# Point mutations in a nanobody against a Y3-like glycan-binding domain

The starting design was a 122-residue nanobody (VHH), modelled against the strands and neighbouring loops of a glycan binding protein Y3-like domain-containing protein from leotiomyceta.

Target sequence: MKTTTILATLAVVLGASIDGVTATCFRSGDIFQDKGNARWHVERACKGYDNQQGFFQGTFAAGESKYTCVQGSTTQKYDITVRNENTNAAIDLNDDDCVLRLHNEINGCDHGGDSTVSGWRFIVDPNNGIC

Starting nanobody: QVQLVESGGGSVQPGESLRLSCQASGRLSDFLTVAWYRQAPGKQRELVARITYNGKTIYGDSAWGRFTISRDNTRNTVYLQMTSLNVEDTAVYYCNGERLSPSIPGILDEYWGRGTQVTVSS

Co-folded model of the target and the binder:
Amino acid sequence: MKTTTILATLAVVLGASIDGVTATCFRSGDIFQDKGNARWHVERACKGYDNQQGFFQGTFAAGESKYTCVQGSTTQKYDITVRNENTNAAIDLNDDDCVLRLHNEINGCDHGGDSTVSGWRFIVDPNNGIC
Amino acid sequence: QVQLVESGGGSVQPGESLRLSCQASGRLSDFLTVAWYRQAPGKQRELVARITYNGKTIYGDSAWGRFTISRDNTRNTVYLQMTSLNVEDTAVYYCNGERLSPSIPGILDEYWGRGTQVTVSS
Repeated sequence: MKTTTILATLAVVLGASIDGVTATCFRSGDIFQDKGNARWHVERACKGYDNQQGFFQGTFAAGESKYTCVQGSTTQKYDITVRNENTNAAIDLNDDDCVLRLHNEINGCDHGGDSTVSGWRFIVDPNNGIC
Repeated sequence: QVQLVESGGGSVQPGESLRLSCQASGRLSDFLTVAWYRQAPGKQRELVARITYNGKTIYGDSAWGRFTISRDNTRNTVYLQMTSLNVEDTAVYYCNGERLSPSIPGILDEYWGRGTQVTVSS
């Protein structure tokens, strides 16, 4: 059996009302070569590893966008961005929420996603090339 | 100082088309993303369309199927082609861009144009 989740359960669905979680997918460009690897890099960026603080851990200043490029394979990189959409307050990003929201851009979007939810913007964008 | 300058706004009748331009004073390729937002009177600003440095696009709900964002690196310009306009499309349209900060690793600098008015009325 293959992972042919054609239904893309996704979205096709009227997503708007479902659990309040919506992924807005890129409709063209590179497709994730390995979603598991992309999710693994997200986890490290959100929670850290080996006593290293994760790139997205901690407080985002009002309106701040943080961007990092992660090399996913010899030919594919991930452009990952998180923005605090609140322009009036610095807000701490919870590690588990960071993982959940960035994973949604991978799991729900073959070409990557760029979604705004609960005052935050989350982007995972697979692209050909090297960082 | 990098600037984004919108043009192409104006008054049109329902059903007509209009093309907006957003010209960057620096290299367009330095922008990770460029987007069009709009704000109608009494409403919150909303995303219309976004295009990445590699040409990938995202459209807001109001633009889906009617508007097309594109970029022309030789003219340092991002376009929004709007078709089948209706009165609900009346708004100020803003160009937004994000590029890597030259000063702080991993931070994006955000730029906004001053906006261009689009009015759809009979």

The structures were computed, so every effect on binding is a prediction, not a measurement. Numbering is sequential along each chain and follows no antibody scheme.

The nanobody's CDR3 ran alongside a target strand, making backbone hydrogen bonds to Ser65 and Tyr67, and formed salt bridges with target Arg83 and Arg121. CDR1 also touched Tyr67. CDR2 covered the target loop around Phe26 and paired basic side chains with target Asp114 and Asp125. Each round tested one mutation against the reference, the best design up to that point.

## 1. Lysine in place of Ile58

Lysine in place of Ile58, in CDR2, shifted predicted binding unfavorably and was dropped. Isoleucine had rested against target Thr24, Cys25, Phe26 and Asp114. Lysine gained a salt bridge to Asp114 and a hydrogen bond to its backbone, but lost Cys25 and Phe26, suggesting that the nonpolar packing was worth more.

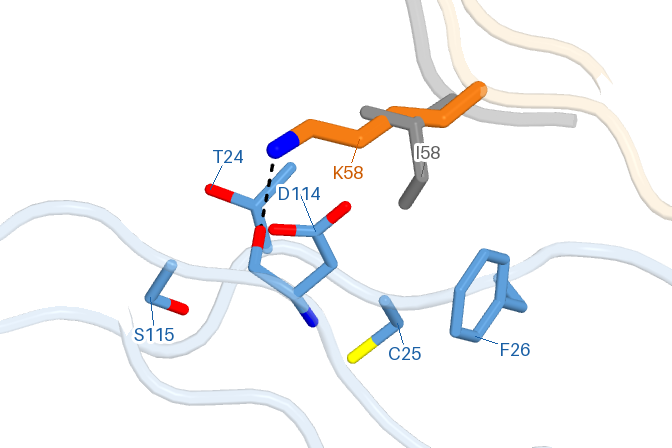
Lysine (orange) in place of Ile58 (gray), with target Thr24, Cys25, Phe26, Asp114 and Ser115 in blue. Dashes in these pictures mark polar contacts in a single prediction; the discussion ignores those that don't recur across predictions.

## 2. Tyrosine in place of Glu98

With tyrosine in place of Glu98, in CDR3, predicted affinity fell far below that of the reference. Glutamate had formed a salt bridge with target Arg121, which a neutral ring cannot do. The variant could not be placed reliably on the target, so blaming the lost charge remains an inference.

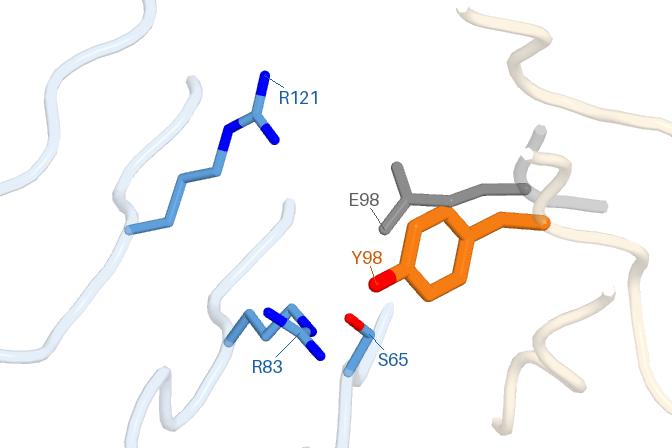
Tyrosine in place of Glu98, with target Ser65, Arg83 and Arg121.

## 3. Serine in place of Gly106

The binder with serine in place of Gly106, in CDR3, was predicted to underperform the reference. Serine kept the backbone hydrogen bond to target Tyr67 and added contact with target Phe55, so the contacts did not explain the decline. The loop may favor a backbone shape that glycine adopts more easily.

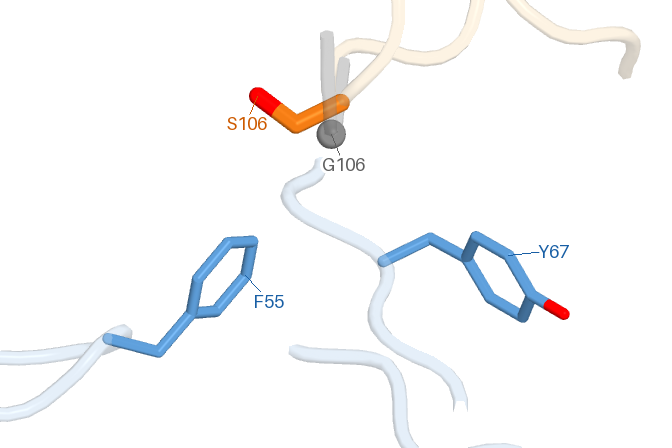
Serine in place of Gly106, with target Phe55 and Tyr67.

## 4. Isoleucine in place of Leu108

Isoleucine in place of Leu108, also in CDR3, weakened modelled binding. Both residues lay against target Ser65 and Tyr67 and made a backbone hydrogen bond with Ser65. With the contacts unchanged, the cause was unclear, although isoleucine branches closer to the backbone and may have fitted less well.

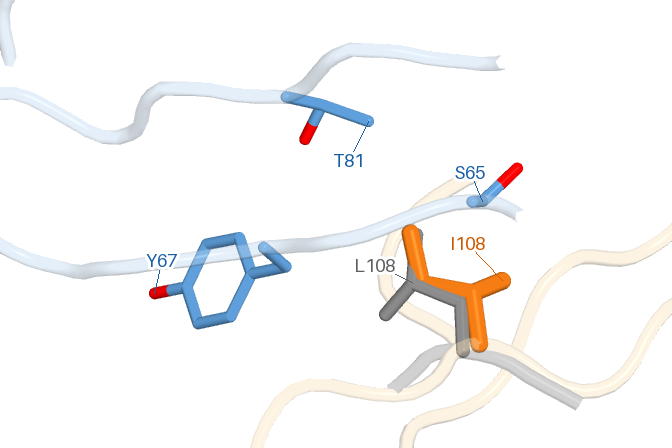
Isoleucine in place of Leu108, with target Ser65, Tyr67 and Thr81.

## 5. Tryptophan in place of Arg50

For the variant with tryptophan in place of Arg50, in CDR2, computed affinity fell sharply. Arginine had formed a salt bridge with target Asp114 while lying against target Arg121, despite their like charges. Tryptophan gave no dependable model of the complex, perhaps because it removed that bridge and added rigid bulk.

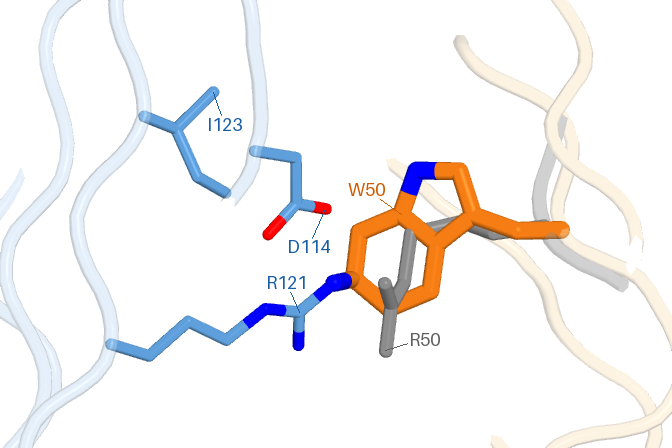
Tryptophan in place of Arg50, with target Asp114, Arg121 and Ile123.

## 6. Glutamine in place of Gly106

The binder with glutamine in place of Gly106 trailed the reference in predicted binding. Glutamine preserved the backbone bond to target Tyr67, touched Phe55 and hydrogen-bonded to Thr68. As with serine, extra contacts brought no benefit, consistent with a preference for glycine's flexibility or small size.

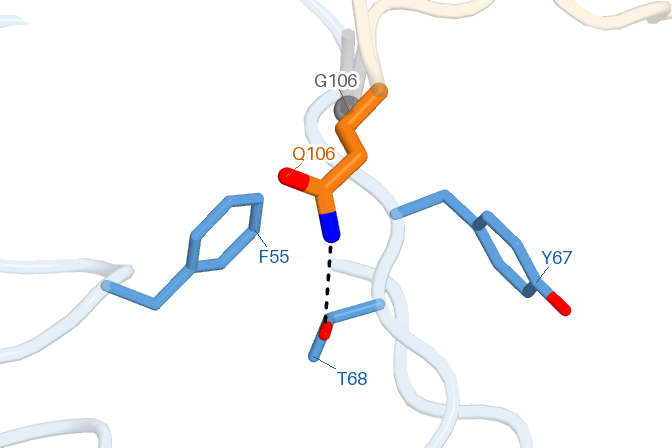
Glutamine in place of Gly106, with target Phe55, Tyr67 and Thr68.

## 7. Isoleucine in place of Thr57

Isoleucine in place of Thr57, in CDR2, left predicted binding about where it was and was not kept. Threonine only grazed target Phe26 and Arg27, and isoleucine brushed those two and Cys25. The added nonpolar surface probably had too little to press against.

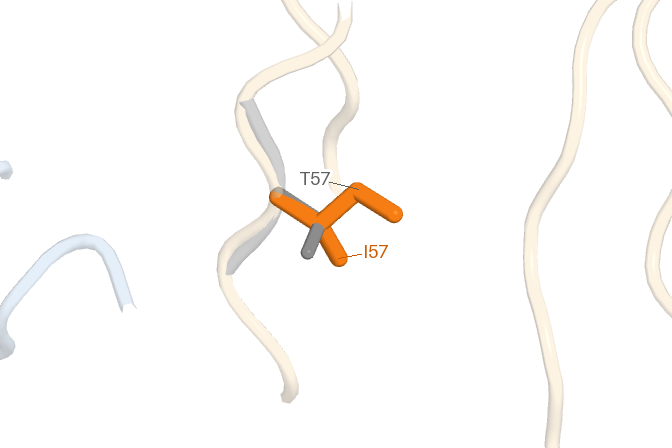
Isoleucine in place of Thr57, with no target residue near enough to be drawn.

## 8. Phenylalanine in place of Leu100

With phenylalanine in place of Leu100, in CDR3, expected affinity fell relative to the reference. Both side chains sat against target Tyr67, so the contacts offered no explanation. Aromatic rings can stack, but leucine may have matched the available space better.

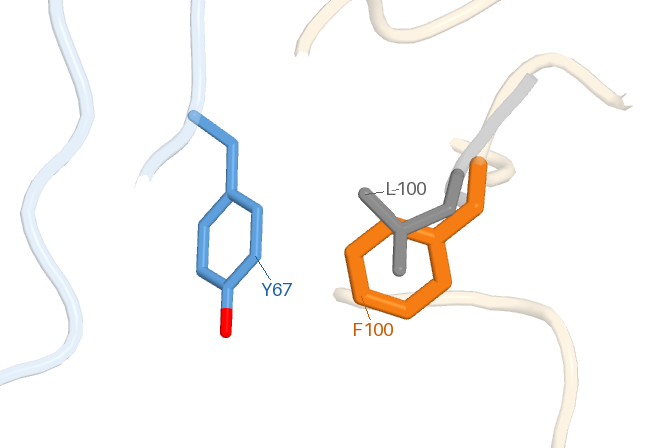
Phenylalanine in place of Leu100, with target Tyr67.

## 9. Phenylalanine in place of Leu108

The binder with phenylalanine in place of Leu108 was predicted to underperform the reference by a wide margin. Leucine had fitted against target Ser65 and Tyr67, whereas this variant's position on the target was uncertain. Together with round 4, this suggested a site sensitive to both shape and size.

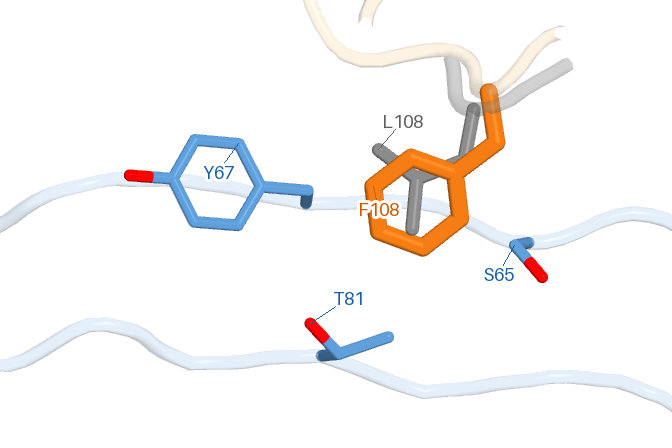
Phenylalanine in place of Leu108, with target Ser65, Tyr67 and Thr81.

## 10. Aspartate in place of Glu110

Aspartate in place of Glu110, in CDR3, shifted predicted binding favorably, and this variant replaced the starting design as the reference. Both acids formed a salt bridge with target Arg83, so no new contact accounted for the gain. The shorter side chain may have given up less freedom in making the same pair.

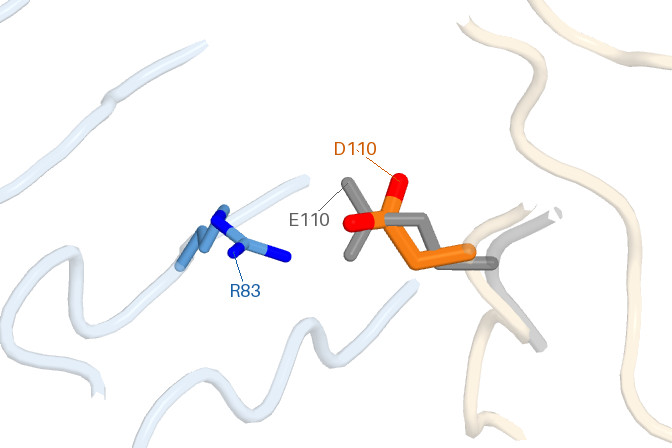
Aspartate in place of Glu110, with target Arg83.

## 11. Glutamine in place of Arg50

For the variant with glutamine in place of Arg50, modelled affinity fell far below the new reference. Glutamine hydrogen-bonded to target Asp114 and Arg121 and removed the like-charge pairing with the latter. These changes apparently could not make up for the lost salt bridge to Asp114.

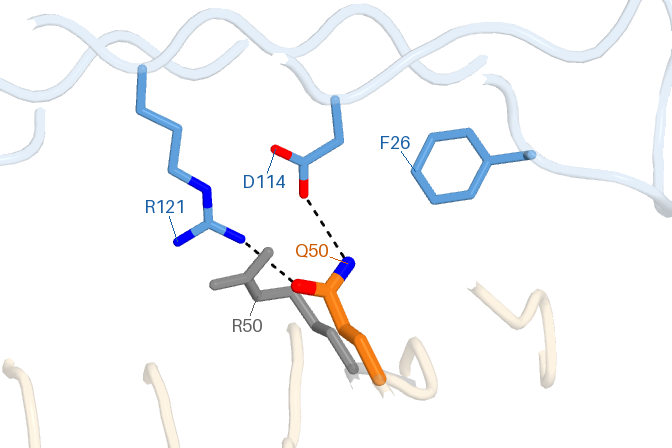
Glutamine in place of Arg50, with target Phe26, Asp114 and Arg121.

## 12. Aspartate in place of Leu32

The binder with aspartate in place of Leu32, in CDR1, lagged far behind the reference in predicted binding. Leucine had leaned on target Tyr67, while aspartate found no lasting partner. Binder Tyr53 also lost its hydrogen bond and packing with target Asp79, and binder Lys56 lost contact with target Ser28. A charge at this nonpolar contact seemed to unsettle CDR2 as well.

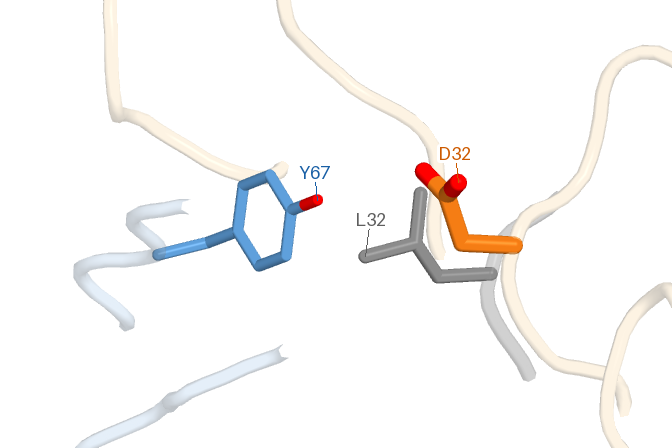
Aspartate in place of Leu32, with target Tyr67.

## 13. Serine in place of Asp110

Serine in place of Asp110 shifted computed binding unfavorably, so aspartate stayed. The salt bridge with target Arg83 disappeared, and serine made no consistent contact. A short side chain thus appeared useful here only if it carried a negative charge.

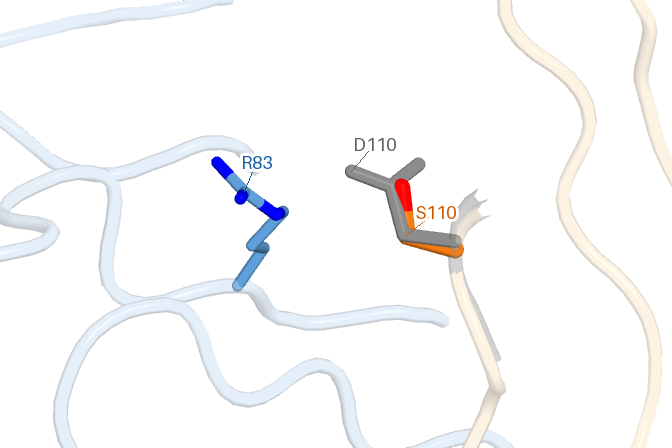
Serine in place of Asp110, with target Arg83.

## 14. Glutamate in place of Arg50

With glutamate in place of Arg50, predicted affinity fell steeply. The reversed charge formed a salt bridge with target Arg121 but sat beside the negative Asp114, arginine's former partner. New hydrogen bonds, between the backbones of binder Thr57 and target Arg27 and from binder Glu98 to target Ser65, did not compensate. All three replacements of Arg50 pointed to the value of pairing with Asp114.

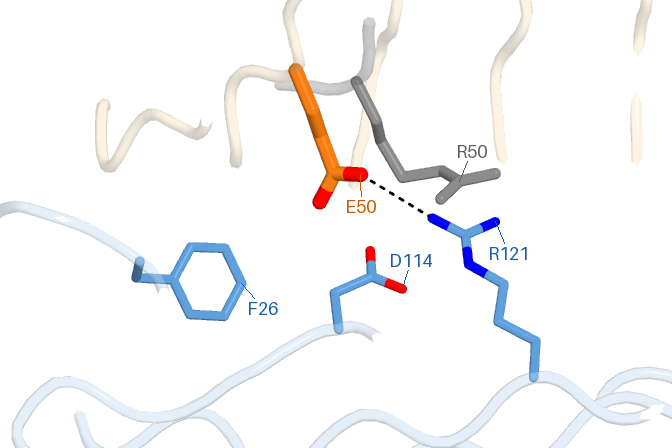
Glutamate in place of Arg50, with target Phe26, Asp114 and Arg121.

## 15. Leucine in place of Tyr59

The binder with leucine in place of Tyr59, in CDR2, roughly matched the reference in predicted binding and was not adopted. Tyrosine had no persistent target contact, and leucine only skimmed target Arg27, consistent with a position at the margin of the interface.

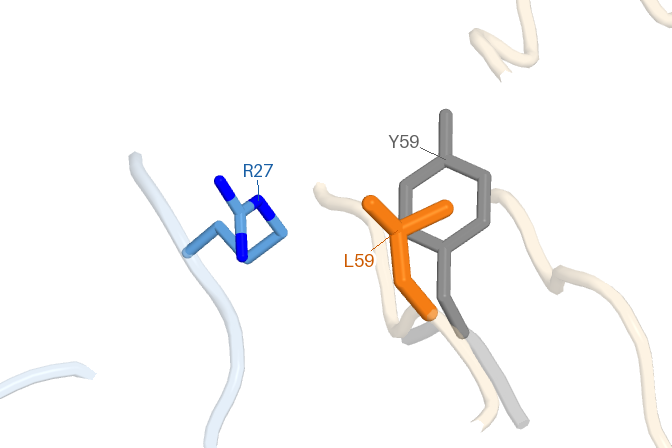
Leucine in place of Tyr59, with target Arg27.

## 16. Glutamine in place of Gly106, alongside Asp110

Glutamine in place of Gly106, now placed in the reference carrying Asp110, again weakened predicted binding. As in round 6, it kept the backbone bond to target Tyr67 and added packing with Phe55 and a hydrogen bond to Thr68. The preference for glycine held with either acid at binder position 110.

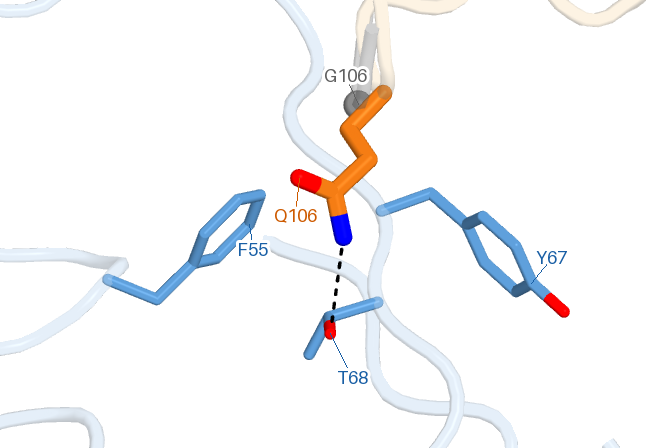
Glutamine in place of Gly106, with target Phe55, Tyr67 and Thr68.

## 17. Lysine in place of Asn54

For the variant with lysine in place of Asn54, in CDR2, predicted affinity rose, and the mutation was kept. Asparagine had hydrogen-bonded to target Asn127. Lysine instead lay against Asn127 and hydrogen-bonded to the backbone of target Asn128. Its longer reach probably helped by combining packing with a polar contact.

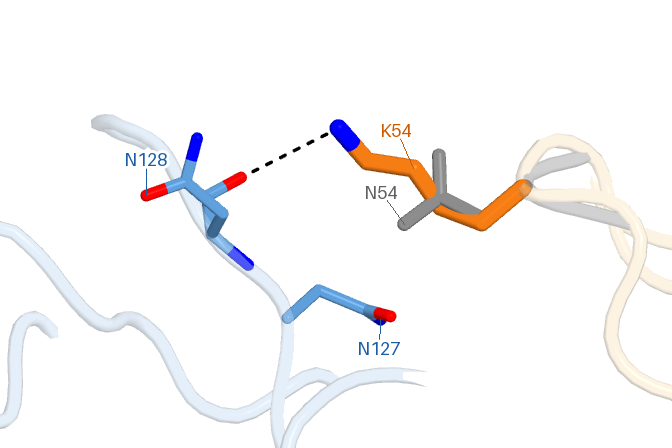
Lysine in place of Asn54, with target Asn127 and Asn128.

## The final design and what the target favors

The best design carried aspartate in place of Glu110 and lysine in place of Asn54. Its predicted binding was far better than that of the starting design, and its interface was modelled with confidence.

Final nanobody: QVQLVESGGGSVQPGESLRLSCQASGRLSDFLTVAWYRQAPGKQRELVARITYKGKTIYGDSAWGRFTISRDNTRNTVYLQMTSLNVEDTAVYYCNGERLSPSIPGILDDYWGRGTQVTVSS

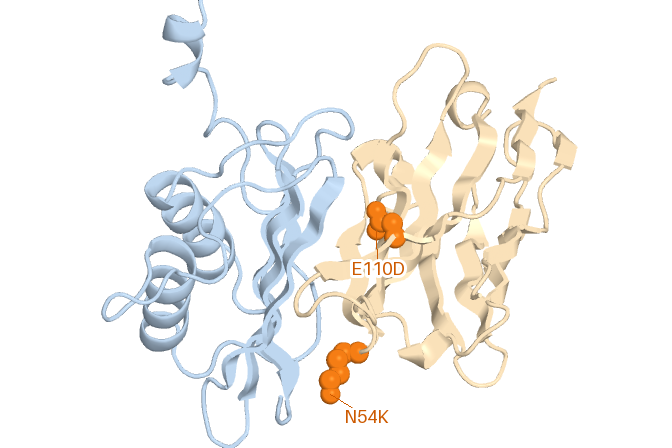
The final complex, with the target in pale blue, the binder in pale orange and the side chains that differ from the start as orange spheres.

The predictions favored matched charges: binder Arg50 against target Asp114, Glu98 against target Arg121, and an acid at 110, preferably aspartate, against target Arg83. They also favored aliphatic packing, with binder leucines 32, 100 and 108 around target Tyr67 and Ile58 on target Cys25 and Phe26. Glycine was preferred at binder position 106, where the backbones paired, and lysine at 54. Binder Thr52, Tyr53, Lys56, Trp64 and Ile107 also contacted the target but were never varied, while single mutations at the peripheral positions 57 and 59 made little difference.

The predictions disfavored removing or reversing the paired charges, placing a charge at binder position 32 or 58, and introducing aromatic rings at 50, 98, 100 or 108. Even isoleucine at 108 carried a cost, and extra contacts alone were a poor guide to better predicted binding.